An antibody Fv on the helical face of a fusion protein

The target is a fusion protein, or one domain of it, and the binder is an antibody Fv made of a heavy-chain (HC) and a light-chain (LC) variable domain. Take every statement about binding here as a prediction: the structures and the outcomes alike are computed, not measured. Residues are counted sequentially along each chain as shown, not by an antibody numbering scheme.

Target sequence: MSILLSALEAKQNTIASIKKEVLDLESLIAVEIDKAIKDKEFNCHIQGLTEYSENARNSVMQKLSKLGYVVEAKYEQREGFWLEIGWSK

Starting design, HC and LC: VH: QVQLVQSGAEVKKPGASVKLSCKASGYTFTRSNIHWVRQAPGQSLEWLGWIRPSSSITQYSQKFQDRVTITRDTSARTSYMELSSLRSGDTAVYFCARGGFFIVSPELDYWGKGTLVTVSS VL: DIQMTQSPDSLAVSLGERATINCKSSQSLYYPSIDLYGRAWYQQKPGQPPKVLIYWDSERASGVPDRFSASGSGTDFTLTISSLQAADVAVYYCHQALLLIMTFGQGTKVEIK

The starting design sits mainly across target helices, with its edge reaching a nearby strand and loop. In CDR-H3, HC Phe102 rests on target Lys20, Glu21 and Asp24, HC Ile103 reaches target Asp24, Ser27 and Leu28, and HC Val104 touches target Leu23 and Asp24. The backbones of HC Ile103 and HC Val104 also hydrogen-bond to target Asp24. In CDR-H2, HC Arg52 forms a salt bridge with target Glu51, HC Ser54 hydrogen-bonds to the same glutamate, HC Ile57 lies against target Leu28 and Glu32, and the backbone of HC Thr58 hydrogen-bonds to target Lys35. The light chain adds LC Tyr31 on target Leu23, LC Ile34 on target Lys19, Lys20 and Leu23, LC Trp56 on target Lys20, and LC Leu100 on target Ser27 and Val31. This design is the first template, and each mutant is compared with the template of its moment.

With HC p.Phe102Tyr installed in CDR-H3, the mutant is predicted to prove an equivalent binder, and the template stays as it is. The phenylalanine lies on target Lys20, Glu21 and Asp24, and the tyrosine covers the same residues. Elsewhere, HC Ile103 loses its contact with target Ser27 and LC Trp56 its contact with target Lys20. The likely reason for the small effect is that the aromatic ring is kept.

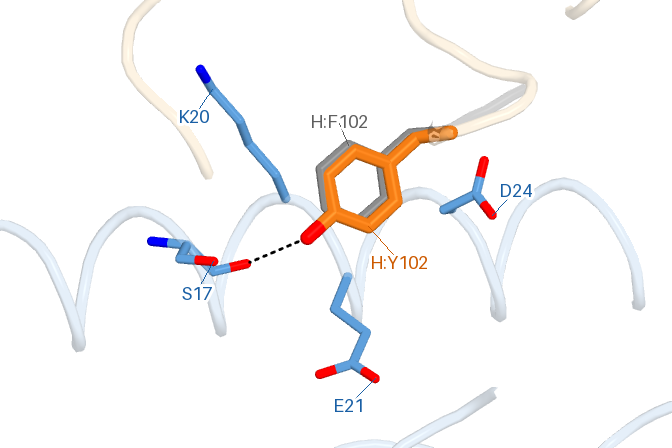
HC p.Phe102Tyr beside target Ser17, Lys20, Glu21 and Asp24, with the old side chain in gray, the new one in orange and the target's residues in blue. In every panel, a dashed line is a polar contact in that particular model; the text follows the consensus of the predictions, so the two can differ.

The next variant, HC p.Thr58His in CDR-H2, is predicted neutral for binding, so the template is again unchanged. Residue 58 meets target Lys35 through a hydrogen bond from its own backbone, and that bond is present with either side chain. HC Ser55 gains contact with target Gln47, while HC Ile103 loses target Ser27. An interaction made by the backbone plausibly depends little on which side chain is attached.

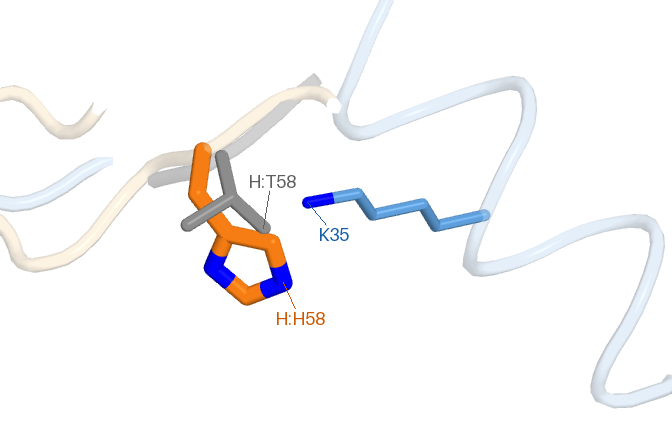
HC p.Thr58His and target Lys35.

LC p.Ile34Lys, in CDR-L1, probably impairs binding, and by a large margin; the template keeps its isoleucine. That isoleucine nestles against target Lys19, Lys20 and Leu23. The model does not place the new lysine reliably, so no contact can be credited to it. A positive charge brought towards two target lysines, in place of an oily side chain, is a reasonable explanation for the loss.

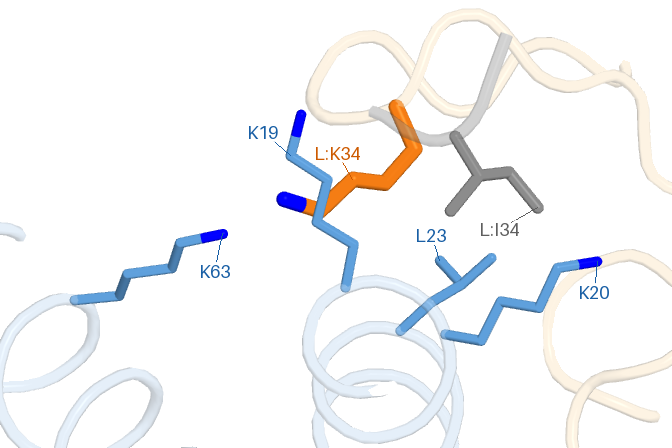
LC p.Ile34Lys near target Lys19, Lys20, Leu23 and Lys63.

Per the calculations, LC p.Ile34Glu appears to compromise binding, and it is not carried forward. The position is the same, but the charge is now opposite to that of target Lys19 and Lys20. Even so, the glutamate is not confidently positioned, and no salt bridge is seen. Since both charged replacements fare worse, the shared fault is probably the loss of the greasy contact that isoleucine makes, notably with target Leu23.

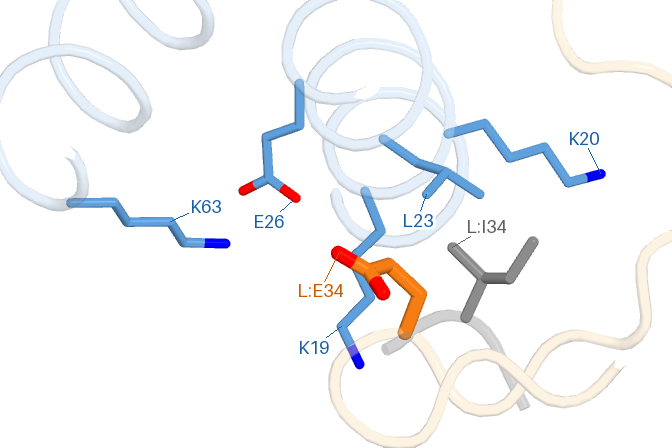
LC p.Ile34Glu near target Lys19, Lys20, Leu23, Glu26 and Lys63.

Engineered into the template, the HC p.Arg52Asn mutation in CDR-H2 is predicted to tighten binding to the target by a large margin, and it is carried forward. The arginine forms a salt bridge with target Glu51; the asparagine gives that up and rests against target Leu28 instead. Around it, HC Thr30 gains a hydrogen bond to target Glu51 and HC Phe102 gains contact with target Ser17, though HC Ile103 loses target Ser27. A smaller, uncharged side chain may simply suit the neighbourhood of a leucine better than arginine does, with target Glu51 still engaged by a neighbour.

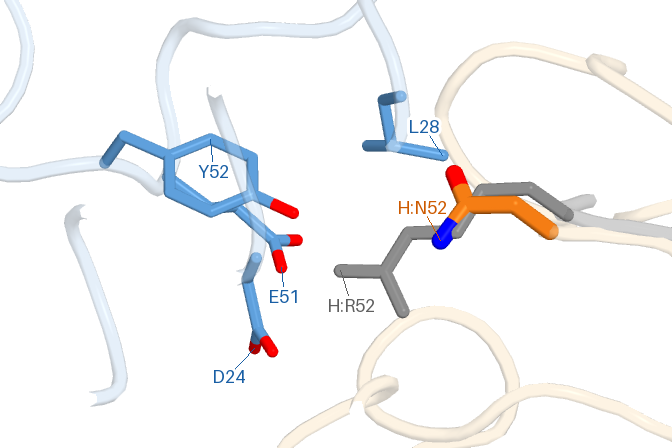
HC p.Arg52Asn with target Asp24, Leu28, Glu51 and Tyr52.

With HC p.Phe102Ser, the predicted affinity of the binder for the target falls steeply, and the template, now carrying HC Asn52, stands. In this template HC Phe102 covers target Ser17, Lys20, Glu21 and Asp24. The serine keeps only a hydrogen bond to target Asp24. One polar bond probably cannot make up for the broad surface that the aromatic ring covers.

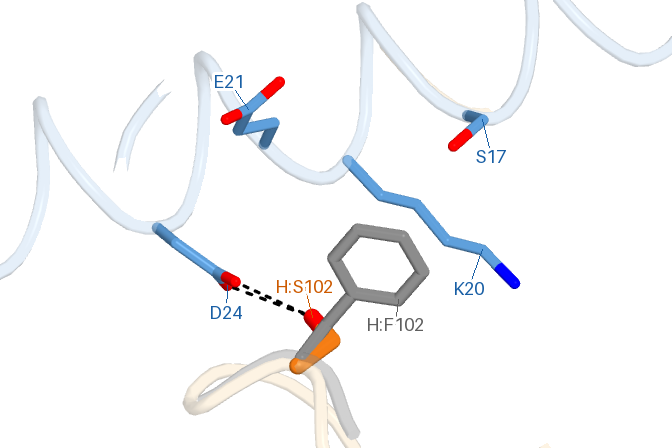
HC p.Phe102Ser with target Ser17, Lys20, Glu21 and Asp24.

With HC p.Ile103Lys in place in CDR-H3, the mutant is predicted to prove a far inferior binder, and the change is dropped. The backbone hydrogen bond to target Asp24 survives, and the lysine gains a salt bridge with target Glu51. However, residue 103 no longer touches target Leu28, and neither does HC Asn52. HC Thr30 also loses its hydrogen bond to target Glu51, and HC Ser54 its bond to the backbone of target Gly48. The new charge pair seems to be bought at the expense of an oily contact and its surroundings.

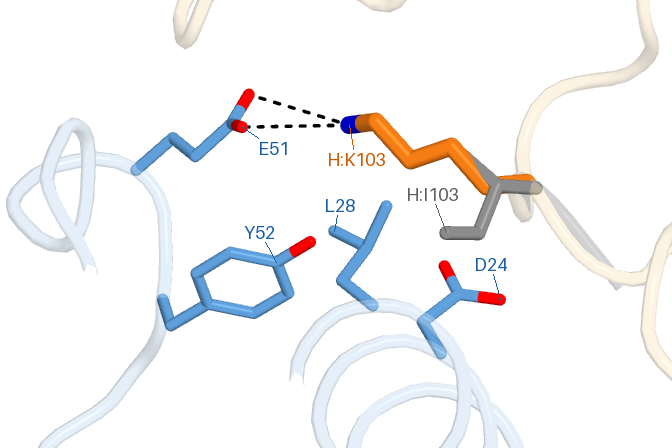
HC p.Ile103Lys with target Asp24, Leu28, Glu51 and Tyr52.

The variant HC p.Val104Ile, also in CDR-H3, is predicted neutral for binding, and the template keeps valine. Valine touches target Leu23 and Asp24 while its backbone hydrogen-bonds to target Asp24. Isoleucine does all of this and reaches target Lys20 as well. The two side chains are alike in character, which probably explains why the exchange matters so little.

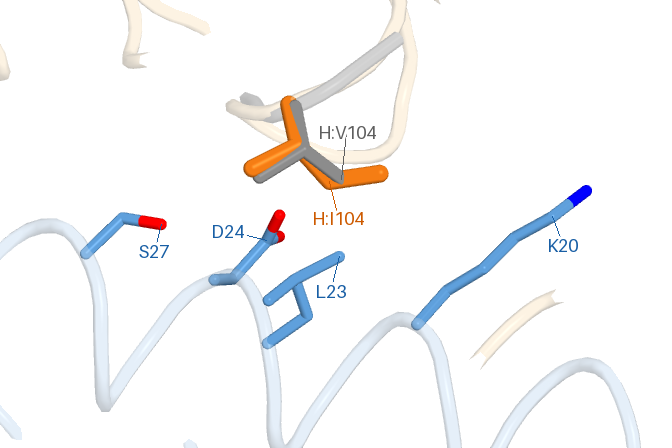
HC p.Val104Ile with target Lys20, Leu23, Asp24 and Ser27.

LC p.Leu100Arg, in CDR-L3, probably impairs binding, and the template retains its leucine. In the current template that leucine lies against target Ser27. The arginine touches target Ser27, Ala30 and Val31 and forms a salt bridge with target Asp34, while HC Trp50 gains contact with target Val31. On contacts alone this looks like an advance, so the contacts do not explain the predicted loss.

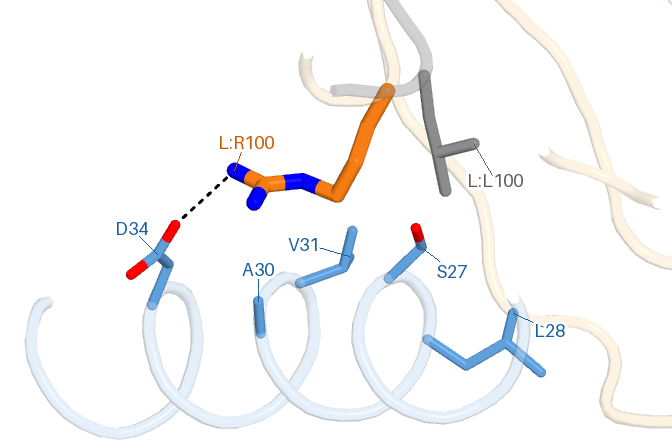
LC p.Leu100Arg with target Ser27, Leu28, Ala30, Val31 and Asp34.

Per the calculations, LC p.Ser33Tyr appears to be neutral, and the template is unchanged. LC Ser33, in CDR-L1, makes only slight contact with target Lys19 and Leu23. The tyrosine settles more fully on target Lys19 and Val22. The extra coverage yields no predicted benefit, and the contacts do not show why.

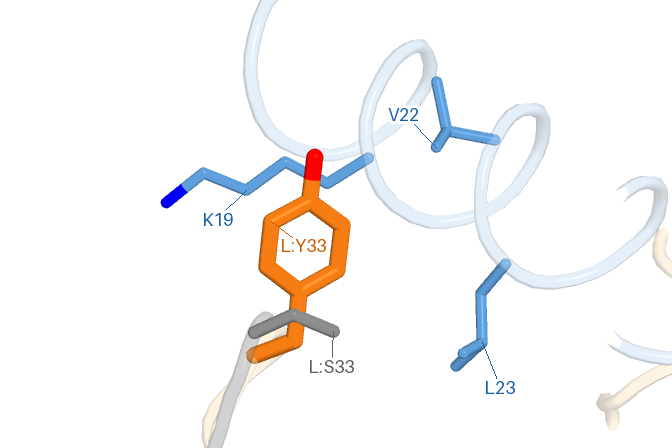
LC p.Ser33Tyr with target Lys19, Val22 and Leu23.

Engineered into the template, the HC p.Val104Gly mutation is predicted to loosen binding to the target severely, and valine stays. The backbone hydrogen bond to target Asp24 remains, and HC Arg31 even gains a hydrogen bond to the backbone of target Glu51. What disappears is the side-chain contact with target Leu23 and Asp24. Set beside the neutral isoleucine, this suggests that position 104 needs an oily side chain as well as its backbone bond.

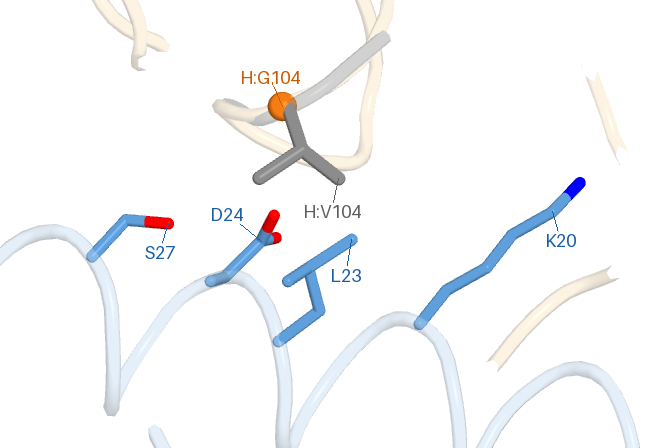
HC p.Val104Gly with target Lys20, Leu23, Asp24 and Ser27.

With LC p.Tyr31Trp, the predicted affinity of the binder for the target stays about where it was, and the template keeps tyrosine. This CDR-L1 residue lies on target Leu23, and the tryptophan does the same. One aromatic side chain appears able to stand in for another against this leucine.

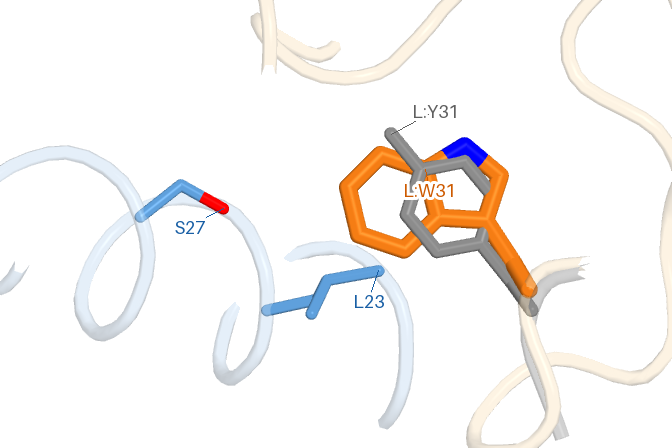
LC p.Tyr31Trp with target Leu23 and Ser27.

With HC p.Asn52His installed in CDR-H2, the mutant is predicted to prove a plainly superior binder, and histidine enters the template in place of asparagine. Both side chains rest on target Leu28, and HC Ser54 gains contact with target Gly48. The histidine ring may offer the leucine a broader surface than asparagine can.

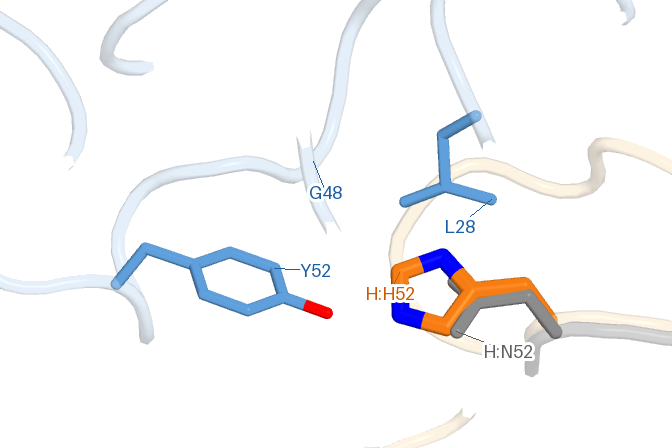
HC p.Asn52His with target Leu28, Gly48 and Tyr52.

The variant HC p.Phe102Ser, now tested beside HC His52, is predicted destabilizing for binding, and phenylalanine remains. The serine hydrogen-bonds to target Asp24 and touches it, but contact with target Ser17, Lys20 and Glu21 is gone. The direction matches the earlier test beside HC Asn52, which again points to the missing aromatic surface.

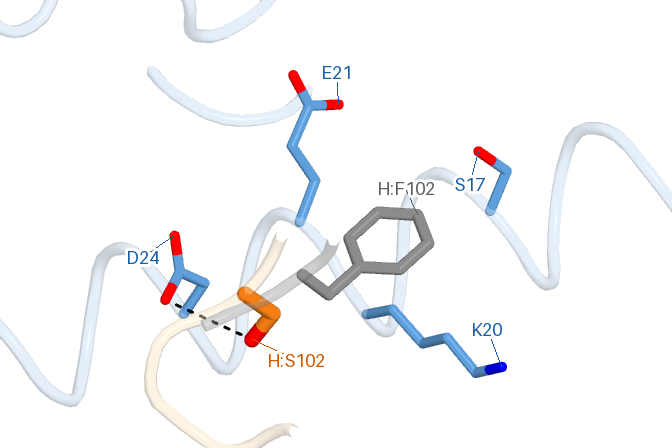
HC p.Phe102Ser, in the template with HC His52, with target Ser17, Lys20, Glu21 and Asp24.

HC p.Ile57Lys, in CDR-H2, probably impairs binding, and heavily; it is not kept. The isoleucine lies against target Leu28, Val31 and Glu32. The lysine forms a salt bridge with target Glu32 but no longer touches target Leu28 or Val31. HC Trp50 and HC His52 also lose target Leu28, and HC Ser54 loses target Gly48. As at HC position 103, a charge pair apparently fails to repay the loss of oily contact.

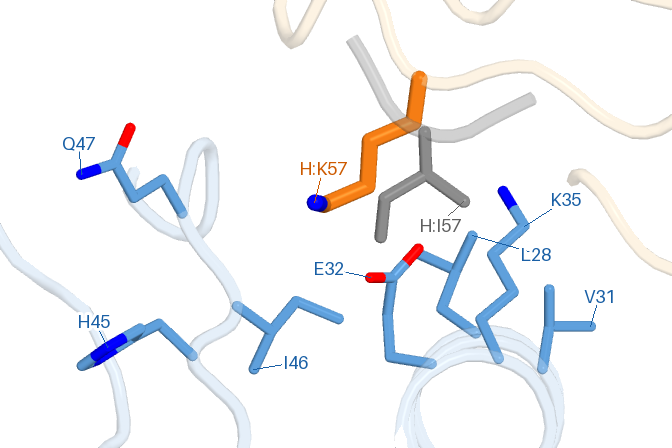
HC p.Ile57Lys with target Leu28, Val31, Glu32, Lys35, His45, Ile46 and Gln47.

Per the calculations, LC p.Ser33Glu appears to be neutral, and the template stands. The glutamate touches target Leu23 but comes close to target Glu26, which carries the same charge. Elsewhere, HC His52 gains a hydrogen bond to target Glu51 and HC Ser54 loses target Gly48. These changes may offset one another. With tyrosine also neutral here, LC position 33 seems tolerant.

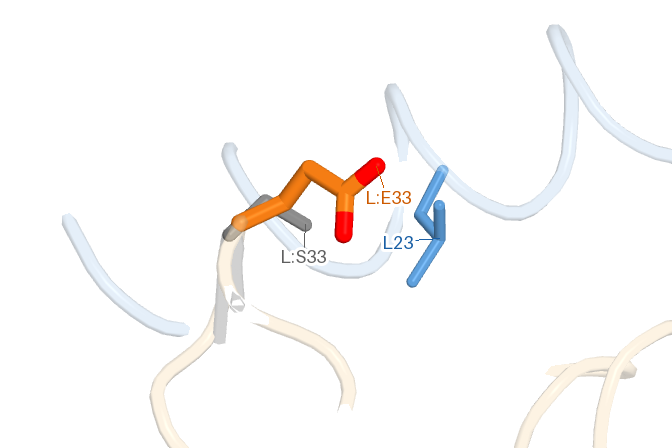
LC p.Ser33Glu with target Leu23.

The overall best is therefore the template carrying HC His52, which differs from the starting design only by HC p.Arg52His and is predicted to bind far better than it.

Final design, HC and LC: VH: QVQLVQSGAEVKKPGASVKLSCKASGYTFTRSNIHWVRQAPGQSLEWLGWIHPSSSITQYSQKFQDRVTITRDTSARTSYMELSSLRSGDTAVYFCARGGFFIVSPELDYWGKGTLVTVSS VL: DIQMTQSPDSLAVSLGERATINCKSSQSLYYPSIDLYGRAWYQQKPGQPPKVLIYWDSERASGVPDRFSASGSGTDFTLTISSLQAADVAVYYCHQALLLIMTFGQGTKVEIK

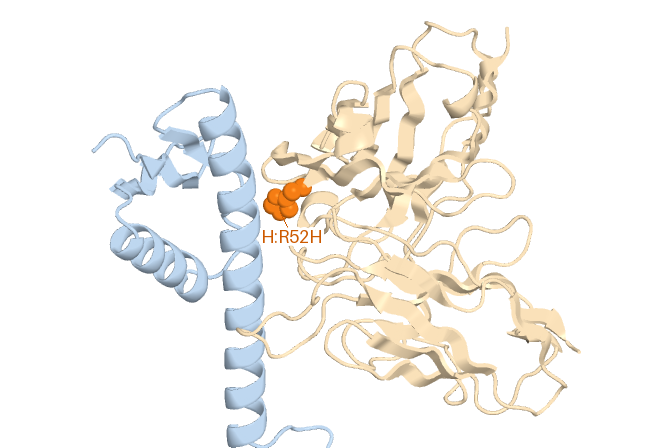
The whole final complex, with the target in pale blue, the binder in pale orange and the side chain that differs from the start, at HC position 52, as orange spheres.

What this target wants, as far as the predictions favor anything, is an oily and aromatic surface laid along its helices. At HC position 102 an aromatic ring is favored: phenylalanine and tyrosine serve about equally, while serine fares worse in both templates tested. HC position 103 favors isoleucine over lysine, and HC position 57 does likewise, even though each lysine finds an acidic partner. HC position 104 favors valine or isoleucine over glycine, with its backbone bonded to target Asp24. On the light chain, position 34 favors isoleucine over either charge, position 31 accepts tyrosine or tryptophan, and position 100 favors leucine over arginine, for reasons the contacts leave open.

HC position 52 is where the predicted gains arise. Histidine is favored over asparagine, and asparagine over arginine, which suggests a compact side chain that can lie on target Leu28, with target Glu51 left to neighbours such as HC Thr30 and HC Ser54. HC position 58 tolerates threonine or histidine while its backbone holds target Lys35, and LC position 33 tolerates serine, tyrosine or glutamate. The main thing to avoid, on these predictions, is trading an oily contact for a charge, even when a salt bridge appears in return. Nor do added contacts guarantee a better predicted outcome, as the arginine at LC position 100 shows.